# Binding a charged surface on riboflavin kinase

The site on riboflavin kinase from Devosia riboflavina posed a problem of mixed chemistry. One helix presented lysines and an arginine, another mixed acidic side chains with leucines, and nearby loops added phenylalanines. An antibody had to cover the nonpolar groups while compensating charged ones for the water they lost.

Target sequence: MGIRLSGCVIHGDKRGRKLGFPTANLSIAPGVELPPDGVYSCIVWLPGQTTHHGATASVGNNPTFDDVKERRVEIYIHDFDGTLYGHELNICLLTRLRDMRRFSGLDDLTGQTERDVAQSRAMLAHHALTGLLP

Starting antibody Fv: VH: QVQLVQSGAEVKKPGASVKVSCKASGYTFTDYYMNWMRQAPGQGLEWMGWINPDSGGTTYADKFQGRVTFTLDTSISTAYMELSRLRSDDTAVYYCAREGDYEAYFDYWGQGTLVTVSS VL: DVVMTQSPLSLPVTLGQPASISCRSSQSLLHRSGKTYLHWYLQKPGQSPQLLIYLGSNRASGVPDRFSGSGSGTDFTLKISRVEAEDVGVYYCMQALQWPYTFGQGTKLEIK

Predicted structure:
Amino acid sequence: MGIRLSGCVIHGDKRGRKLGFPTANLSIAPGVELPPDGVYSCIVWLPGQTTHHGATASVGNNPTFDDVKERRVEIYIHDFDGTLYGHELNICLLTRLRDMRRFSGLDDLTGQTERDVAQSRAMLAHHALTGLLP
Amino acid sequence: QVQLVQSGAEVKKPGASVKVSCKASGYTFTDYYMNWMRQAPGQGLEWMGWINPDSGGTTYADKFQGRVTFTLDTSISTAYMELSRLRSDDTAVYYCAREGDYEAYFDYWGQGTLVTVSS
Amino acid sequence: DVVMTQSPLSLPVTLGQPASISCRSSQSLLHRSGKTYLHWYLQKPGQSPQLLIYLGSNRASGVPDRFSGSGSGTDFTLKISRVEAEDVGVYYCMQALQWPYTFGQGTKLEIK
């Protein structure tokens, strides 16, 4: 079932919170193989919990000039607005929803994020995820 | 007490590159996007792009895509803008500016760096 | 790109009198969050630009209350209720909803 990852929350994306989608950026251990870049429907376990939350994740990096090859996992946890800085999260990437793309501005970014989250929620509603553990 | 202090004026020939520094003080460098603008003599302002000092992510205006690179040295709270393959119409004052509250307004500006491109 | 059009481009004003600067965008600057991504800057002679108004109508820290921003959608106005000598310079509106961010041409305010 999906691709299991874990990592420590190194920063919350404050721009995402201003736009209505607070996200967590995960530091993934060196040498861990990440799946293909893209946006994923996923589930996440919060610290100390055995029940999961639905989430939407992006795997990859923002475009930069080619001087650093660094890939990151950024997660929007559905229906959650707490702080997780410094905590370890366990996640399971389920369905790849789309490729990464550039945006033309804040309206485009927000609109695409809304569609991604809606698609992620729909995918999660069709899965039998009961009893999965971190 | 927020300050952005830029490197000094540069004179360049066409085809060269220039790298302008912007040293920040008085705030947590990684909490605010850094934006770059330029202003040709007697002209208006033109946005070149931003860099997120937390992630290193960038967005460049299409006009500059492929010629401009934003970089950082977070250990000294400094942002850099490098513009390559300079032409005479790149002659301008270049500004760094801090983005306030993630709302794309620029609440503090550097003093500006004049780059003159002439043969 | 979103085109920002300012009017007038040159604005001579008598000290103590009001001034008004218009800014029009080629498309709406209203974000789905309800915020309007229109900002105003003043560039005094020989200086870097400084923020006056952000998100349509909010005054930046230290900006006198004689400055006010208003408008919505595509039409915006900056008003100065009583012009002082220190208000001389070039005023720019900027949209920040779409990339690239774009500025108006500038309005040069002078004391006549």

Numbering is sequential along each chain. Antibody residues are marked VH or VL, and unmarked residues belong to the target. All structures and binding effects were computed, and none was tested experimentally.

In the starting model, the first baseline, VH D31, VH E99 and VH D101 formed salt bridges with K14, R15 and K18, respectively. VL H31 and VL R32 gripped the helix bearing D107 and T110, while VL L97 and VL W99 made backbone hydrogen bonds to L106 and S104.

## CDR-H3 and the light-chain loops

The first mutant combined VH A104D with VL S33Y/L97Y. Of the old residues, only VL L97 had steady partners, L106 and D107. The variant was predicted to bind less strongly and was dropped. VH D104 paired with K18, VL Y33 reached T110 and E114, and VL Y97 kept the leucine's contacts. However, the antibody shifted, separating VH D101 from K18 and VH Y33 from R15, so the new contacts may have cost established ones.

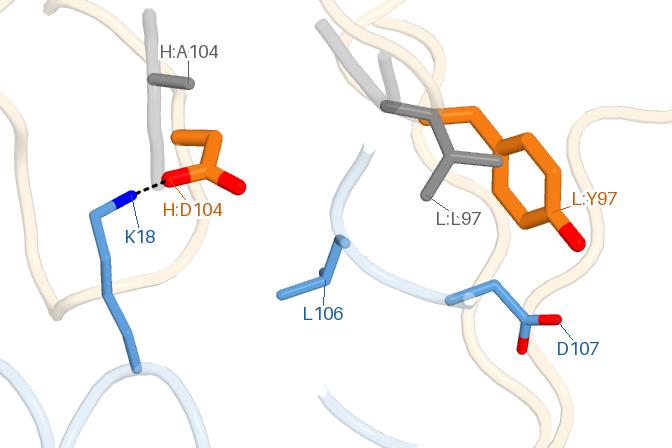
VL L97Y and VH A104D near K18, L106 and D107, with old side chains gray, new ones orange and target residues blue. Only one of the repeated predictions is pictured each time, with dashes for its possible hydrogen bonds; the description keeps to bonds found in a majority of the models.

VH A104G and VL S33W replaced two small residues that lacked steady contacts. With these applied, modeled binding strengthened, and the mutant became the baseline. The glycine remained out of contact, but the tryptophan covered L19, F21, T110 and E114 and hydrogen-bonded to E114. Neighboring VL R32 also gained contacts with D107 and G111. A ring bridging both helices was a plausible cause, although the glycine may have contributed.

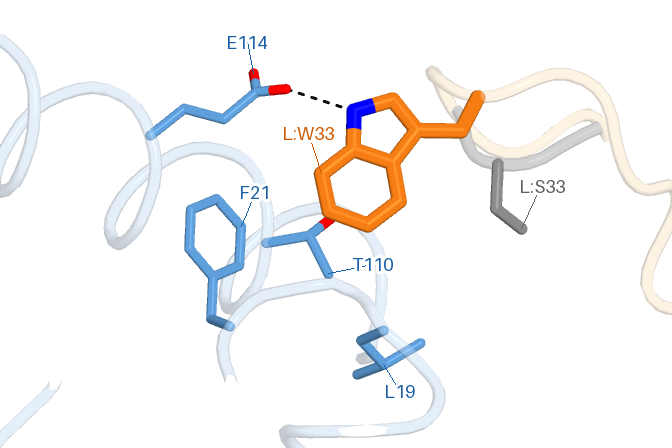
VL S33W beside target L19, F21, T110 and E114.

VL W33Y/K35E changed that bridging tryptophan and a lysine lying near the like-charged K18. Once both were in the sequence, predicted affinity was about unchanged, so the baseline stood. The tyrosine kept T110 and the E114 hydrogen bond but lost L19 and F21, and the glutamate found no partner. Either tyrosine sufficed, or reduced repulsion offset its smaller ring.

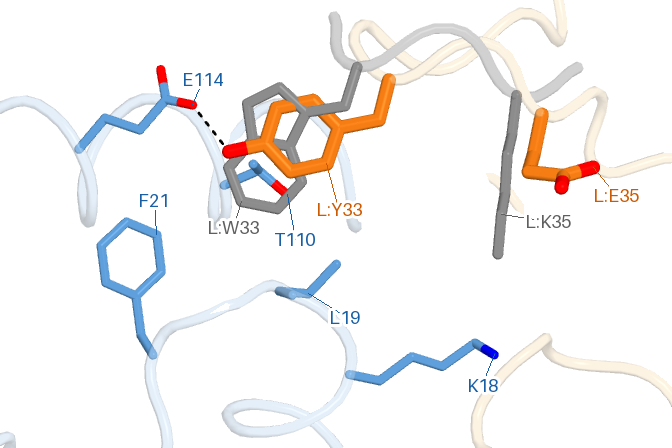
VL W33Y/K35E with target K18, L19, F21, T110 and E114.

VH E99D/G100Y altered two residues without steady contacts in this baseline, while VL W33Y again replaced the bridging ring. With these in place, the target was predicted to be engaged slightly less well, and they were not kept. VH D99 had no partner, VH Y100 grazed K14, and VL Y33 retained all but F21 of the tryptophan's partners. A shifted pose, with VL L97 no longer against D107, may explain the small loss.

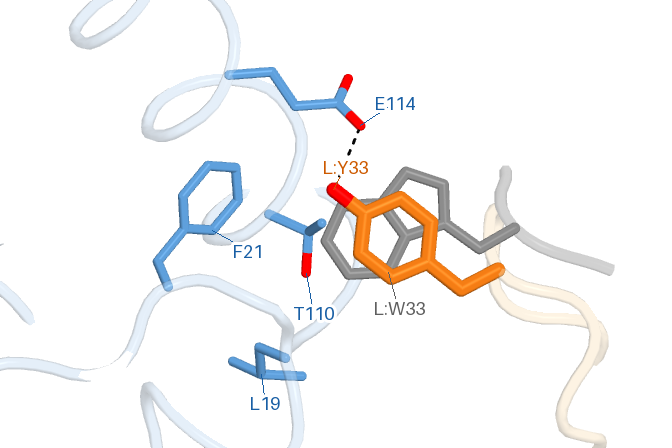
VL W33Y against target L19, F21, T110 and E114.

VH D31S and VL L97I/W99Y changed the acid paired with K14, the leucine beside L106 and D107, and the tryptophan lying along F103, S104 and G105. This variant was expected to bind far less strongly and was discarded. It could not be placed reliably on the target, leaving its contacts unknown. Losing the salt bridge could have mattered, as could reshaping the side chains around the backbone hydrogen bonds.

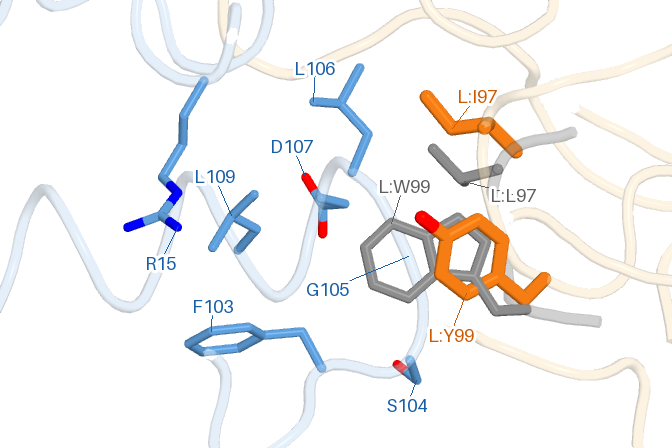
VL L97I/W99Y with target R15, F103 through D107, and L109.

VL W33Y/A96H paired the smaller bridging ring with a mutation at an alanine that had no steady contact. When they were applied, computed binding weakened, and the baseline held. VL H96 reached L106, VL Y33 lacked the L19 and F21 contacts, and VL L97 lost D107. Since tyrosine had been tolerated alongside VL K35E, crowding by the histidine was one possible cause.

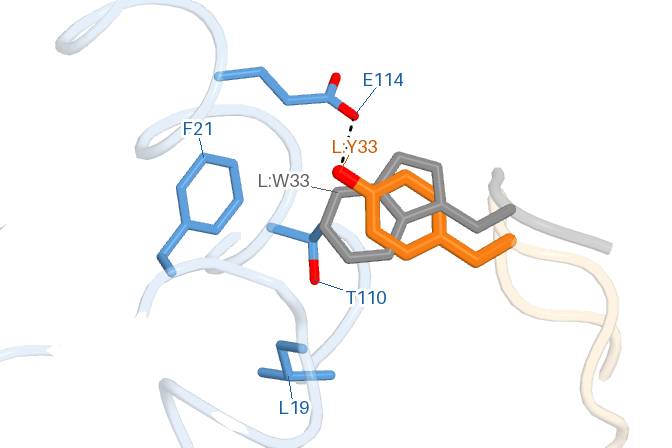
VL W33Y near target L19, F21, T110 and E114.

## CDR-H2 and its surroundings

VH N52Y/S55E/D62Q came with VL W33Y at the bridge between helices. VH N52 and VH S55 had no steady partners, whereas VH D62, in the framework, paired with R102. Once these mutations were present, predicted affinity was slightly higher, and all were carried forward. VH Y52 lay against D13 and F65, and VH E55 touched F65 and formed a salt bridge with R72, though near the like-charged E74. These gains may have narrowly outweighed the lost contacts with R102, L19 and F21.

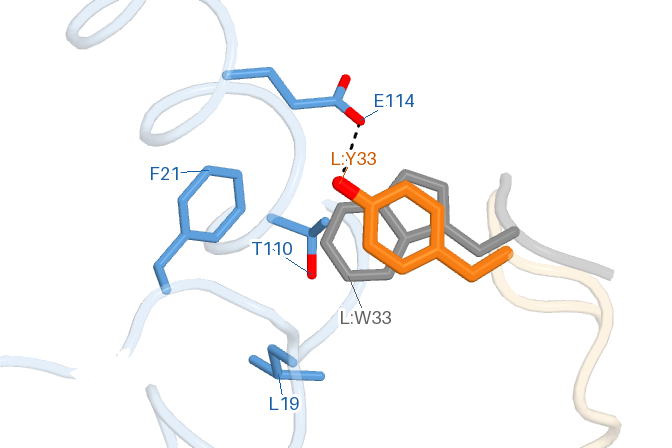
VL W33Y shown with target L19, F21, T110 and E114.

VH Q62D/E99D/G100Y changed three residues whose only contact was a glancing one between VH E99 and R15. With these in place, modeled engagement was worse, and the baseline stayed. VH D62 recovered R102, VH D99 lacked a partner, and VH Y100 only brushed K14. Both mutants containing VH E99D/G100Y had now lost ground, suggesting that a shorter acid beside a bulky ring suited CDR-H3 poorly.

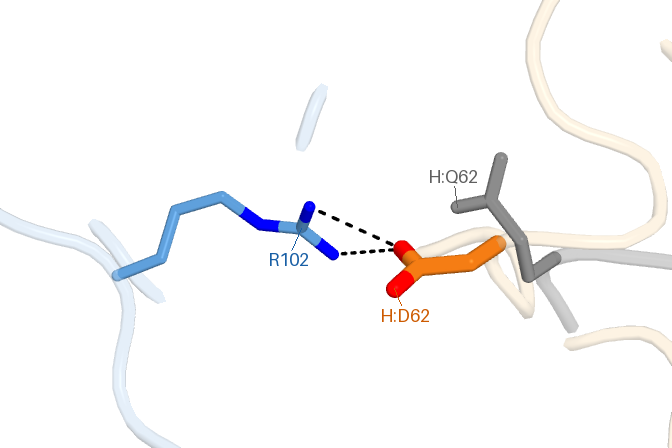
VH Q62D beside target R102.

VH D31E/Y52H/Q62D altered the partner of K14, the ring against D13 and F65, and an unengaged glutamine. The variant was predicted to bind about as strongly and was not adopted. The histidine kept the tyrosine's partners and added G12, while neither new acid made a steady contact. The K14 salt bridge thus seemed dispensable, or was offset by gains around D13.

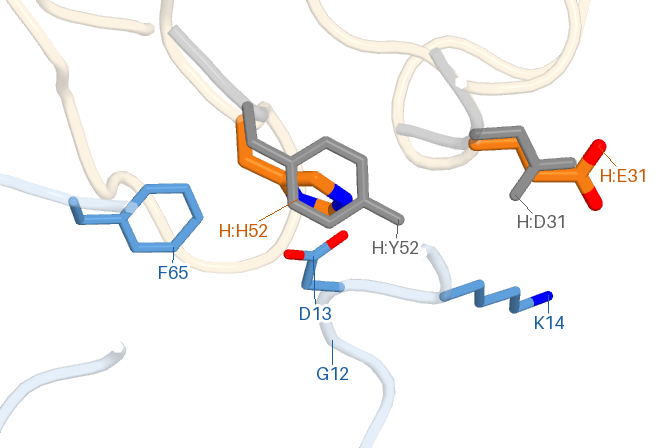
VH D31E/Y52H with target G12, D13, K14 and F65.

VH E55Q/E99D changed the acid contacting F65 and R72 and the one grazing R15, while VL L97Q/W99L changed the residues bonded to the backbone of L106 and S104. With all four applied, binding was expected to weaken greatly, and the mutant was rejected. No dependable binding geometry emerged. Both sharp losses so far involved VL positions 97 and 99, which implicated that pair without isolating either residue.

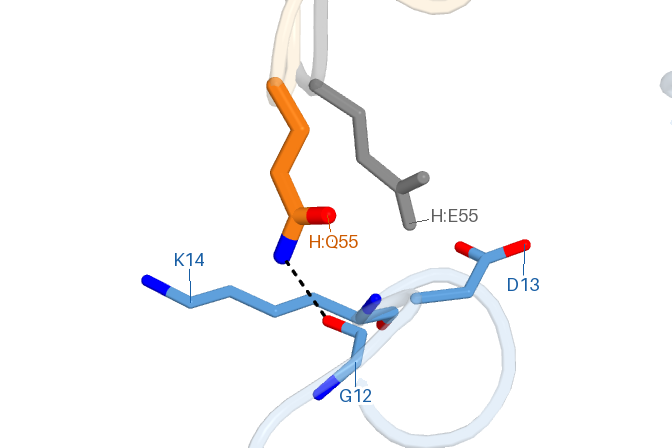
VH E55Q with target G12, D13 and K14, the old binder superimposed on the new pose.

## The framework edge and adjacent loops

VH Y52N/Q62D/Q65E/G104L was combined with VL Q98Y. Beforehand, VH Y52 touched D13 and F65, VH Q65 skimmed D66, and VL Q98 hydrogen-bonded to S104; the other two had no steady partners. Once these mutations were in the sequence, computed affinity was slightly higher, giving a new baseline. VH L104 met L106 and VH D62 regained R102, while VH N52 and VH E65 were unengaged and VL Y98 only grazed S104 and G105. Leucine packing and the restored salt bridge may together have repaid the lost contacts.

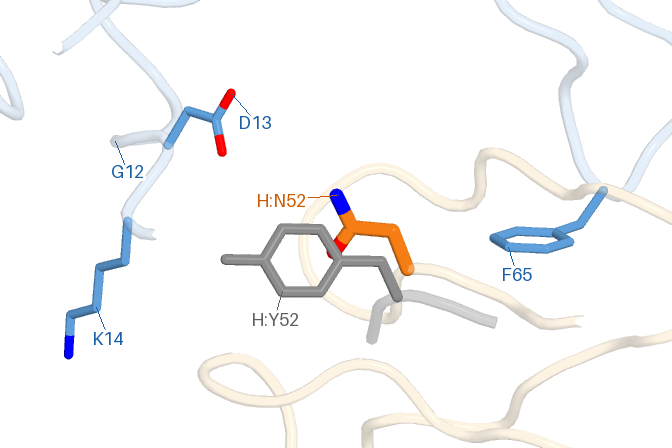
VH Y52N near target G12, D13, K14 and F65.

VH E65Q alone neutralized a framework residue with no steady contact. With it in place, predicted engagement was about as good as that of the baseline, which was retained. The glutamine also lacked a partner, so charge here apparently mattered little. Elsewhere, VH T74 gained contacts with F65 and D66, and VH D31 lost K14.

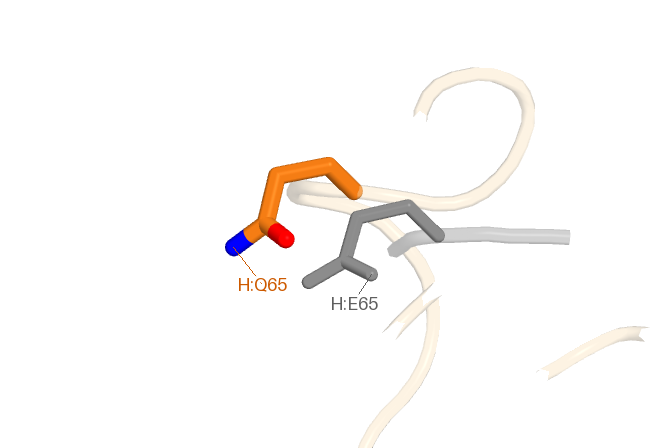
VH E65Q, with no target residue close enough to be drawn.

VH T59Y/E65Q/L104G replaced two unengaged residues and the leucine against L106. This variant was expected to bind about as strongly, and the baseline remained. VH Y59 rested on R102, which VH Q65 also brushed, while the glycine gave up L106 and VH E99 lost its salt bridge with R15. The gains and losses may have cancelled, or each may have been small.

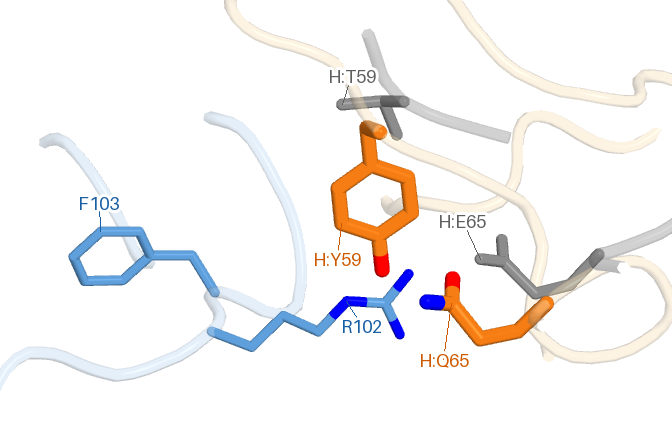
VH T59Y/E65Q beside target R102 and F103.

VH G56F and VL Y33N replaced a glycine that just reached F65 and the tyrosine contacting L19, T110 and E114. When they were applied, predicted binding weakened greatly, and they were discarded. The phenylalanine reached K69, but the asparagine held nothing steadily, and VL R32 lost contacts with D107 and T110. Removing the ring probably loosened CDR-L1, although strain from replacing the glycine could not be excluded.

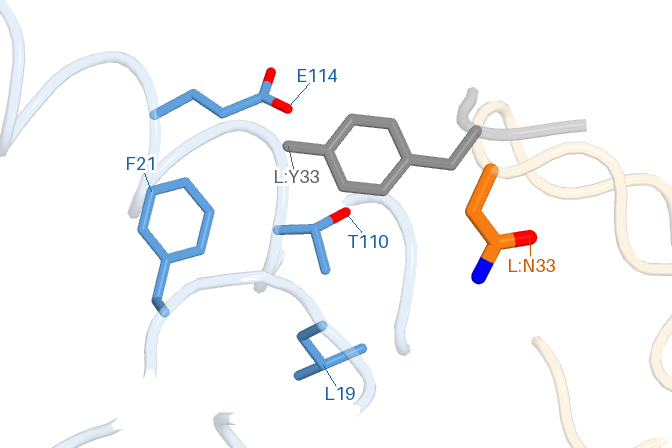
VL Y33N with target L19, F21, T110 and E114.

## The interface as a whole

The best design differed from the start by VH S55E/Q65E/A104L and VL S33Y/Q98Y. It was predicted to bind far better than the start, with moderate confidence in the modeled interface.

Final sequence: VH: QVQLVQSGAEVKKPGASVKVSCKASGYTFTDYYMNWMRQAPGQGLEWMGWINPDEGGTTYADKFEGRVTFTLDTSISTAYMELSRLRSDDTAVYYCAREGDYELYFDYWGQGTLVTVSS VL: DVVMTQSPLSLPVTLGQPASISCRSSQSLLHRYGKTYLHWYLQKPGQSPQLLIYLGSNRASGVPDRFSGSGSGTDFTLKISRVEAEDVGVYYCMQALYWPYTFGQGTKLEIK

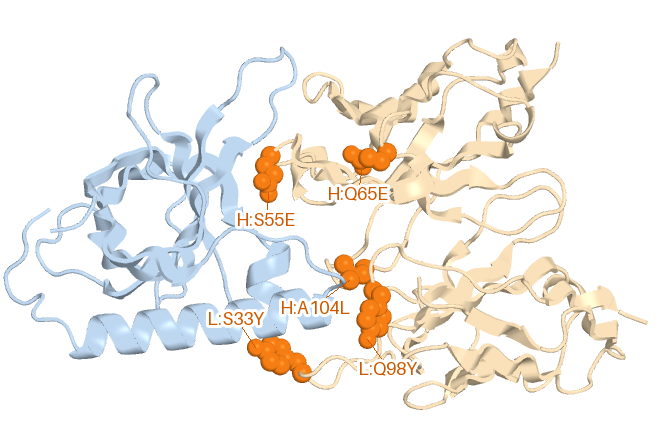
The final complex, with the target pale blue, the binder pale orange and side chains that differ from the start as orange spheres.

The predictions favored tryptophan or tyrosine at VL 33, a ring able to cover T110 and hydrogen-bond to E114, although it did not rescue every combination. They also favored keeping VL L97 and VL W99 along target residues 103 to 107. The best model held the same region through VL H31 and VL R32, and met the basic helix with acids at VH 31, 99 and 101 and tyrosines at VH 33 and 102, though none of these was tested alone. Glycine or leucine served at VH 104, and VH 65 accepted glutamate or glutamine.

The predictions disfavored replacing VL L97 and VL W99 together, combining a small residue at VL 33 with a bulky one at VH 56, and introducing VH E99D/G100Y. Mutants carrying VH D104 or VL H96 also fared worse in the models despite new contacts, so each added contact had to be weighed against those it displaced.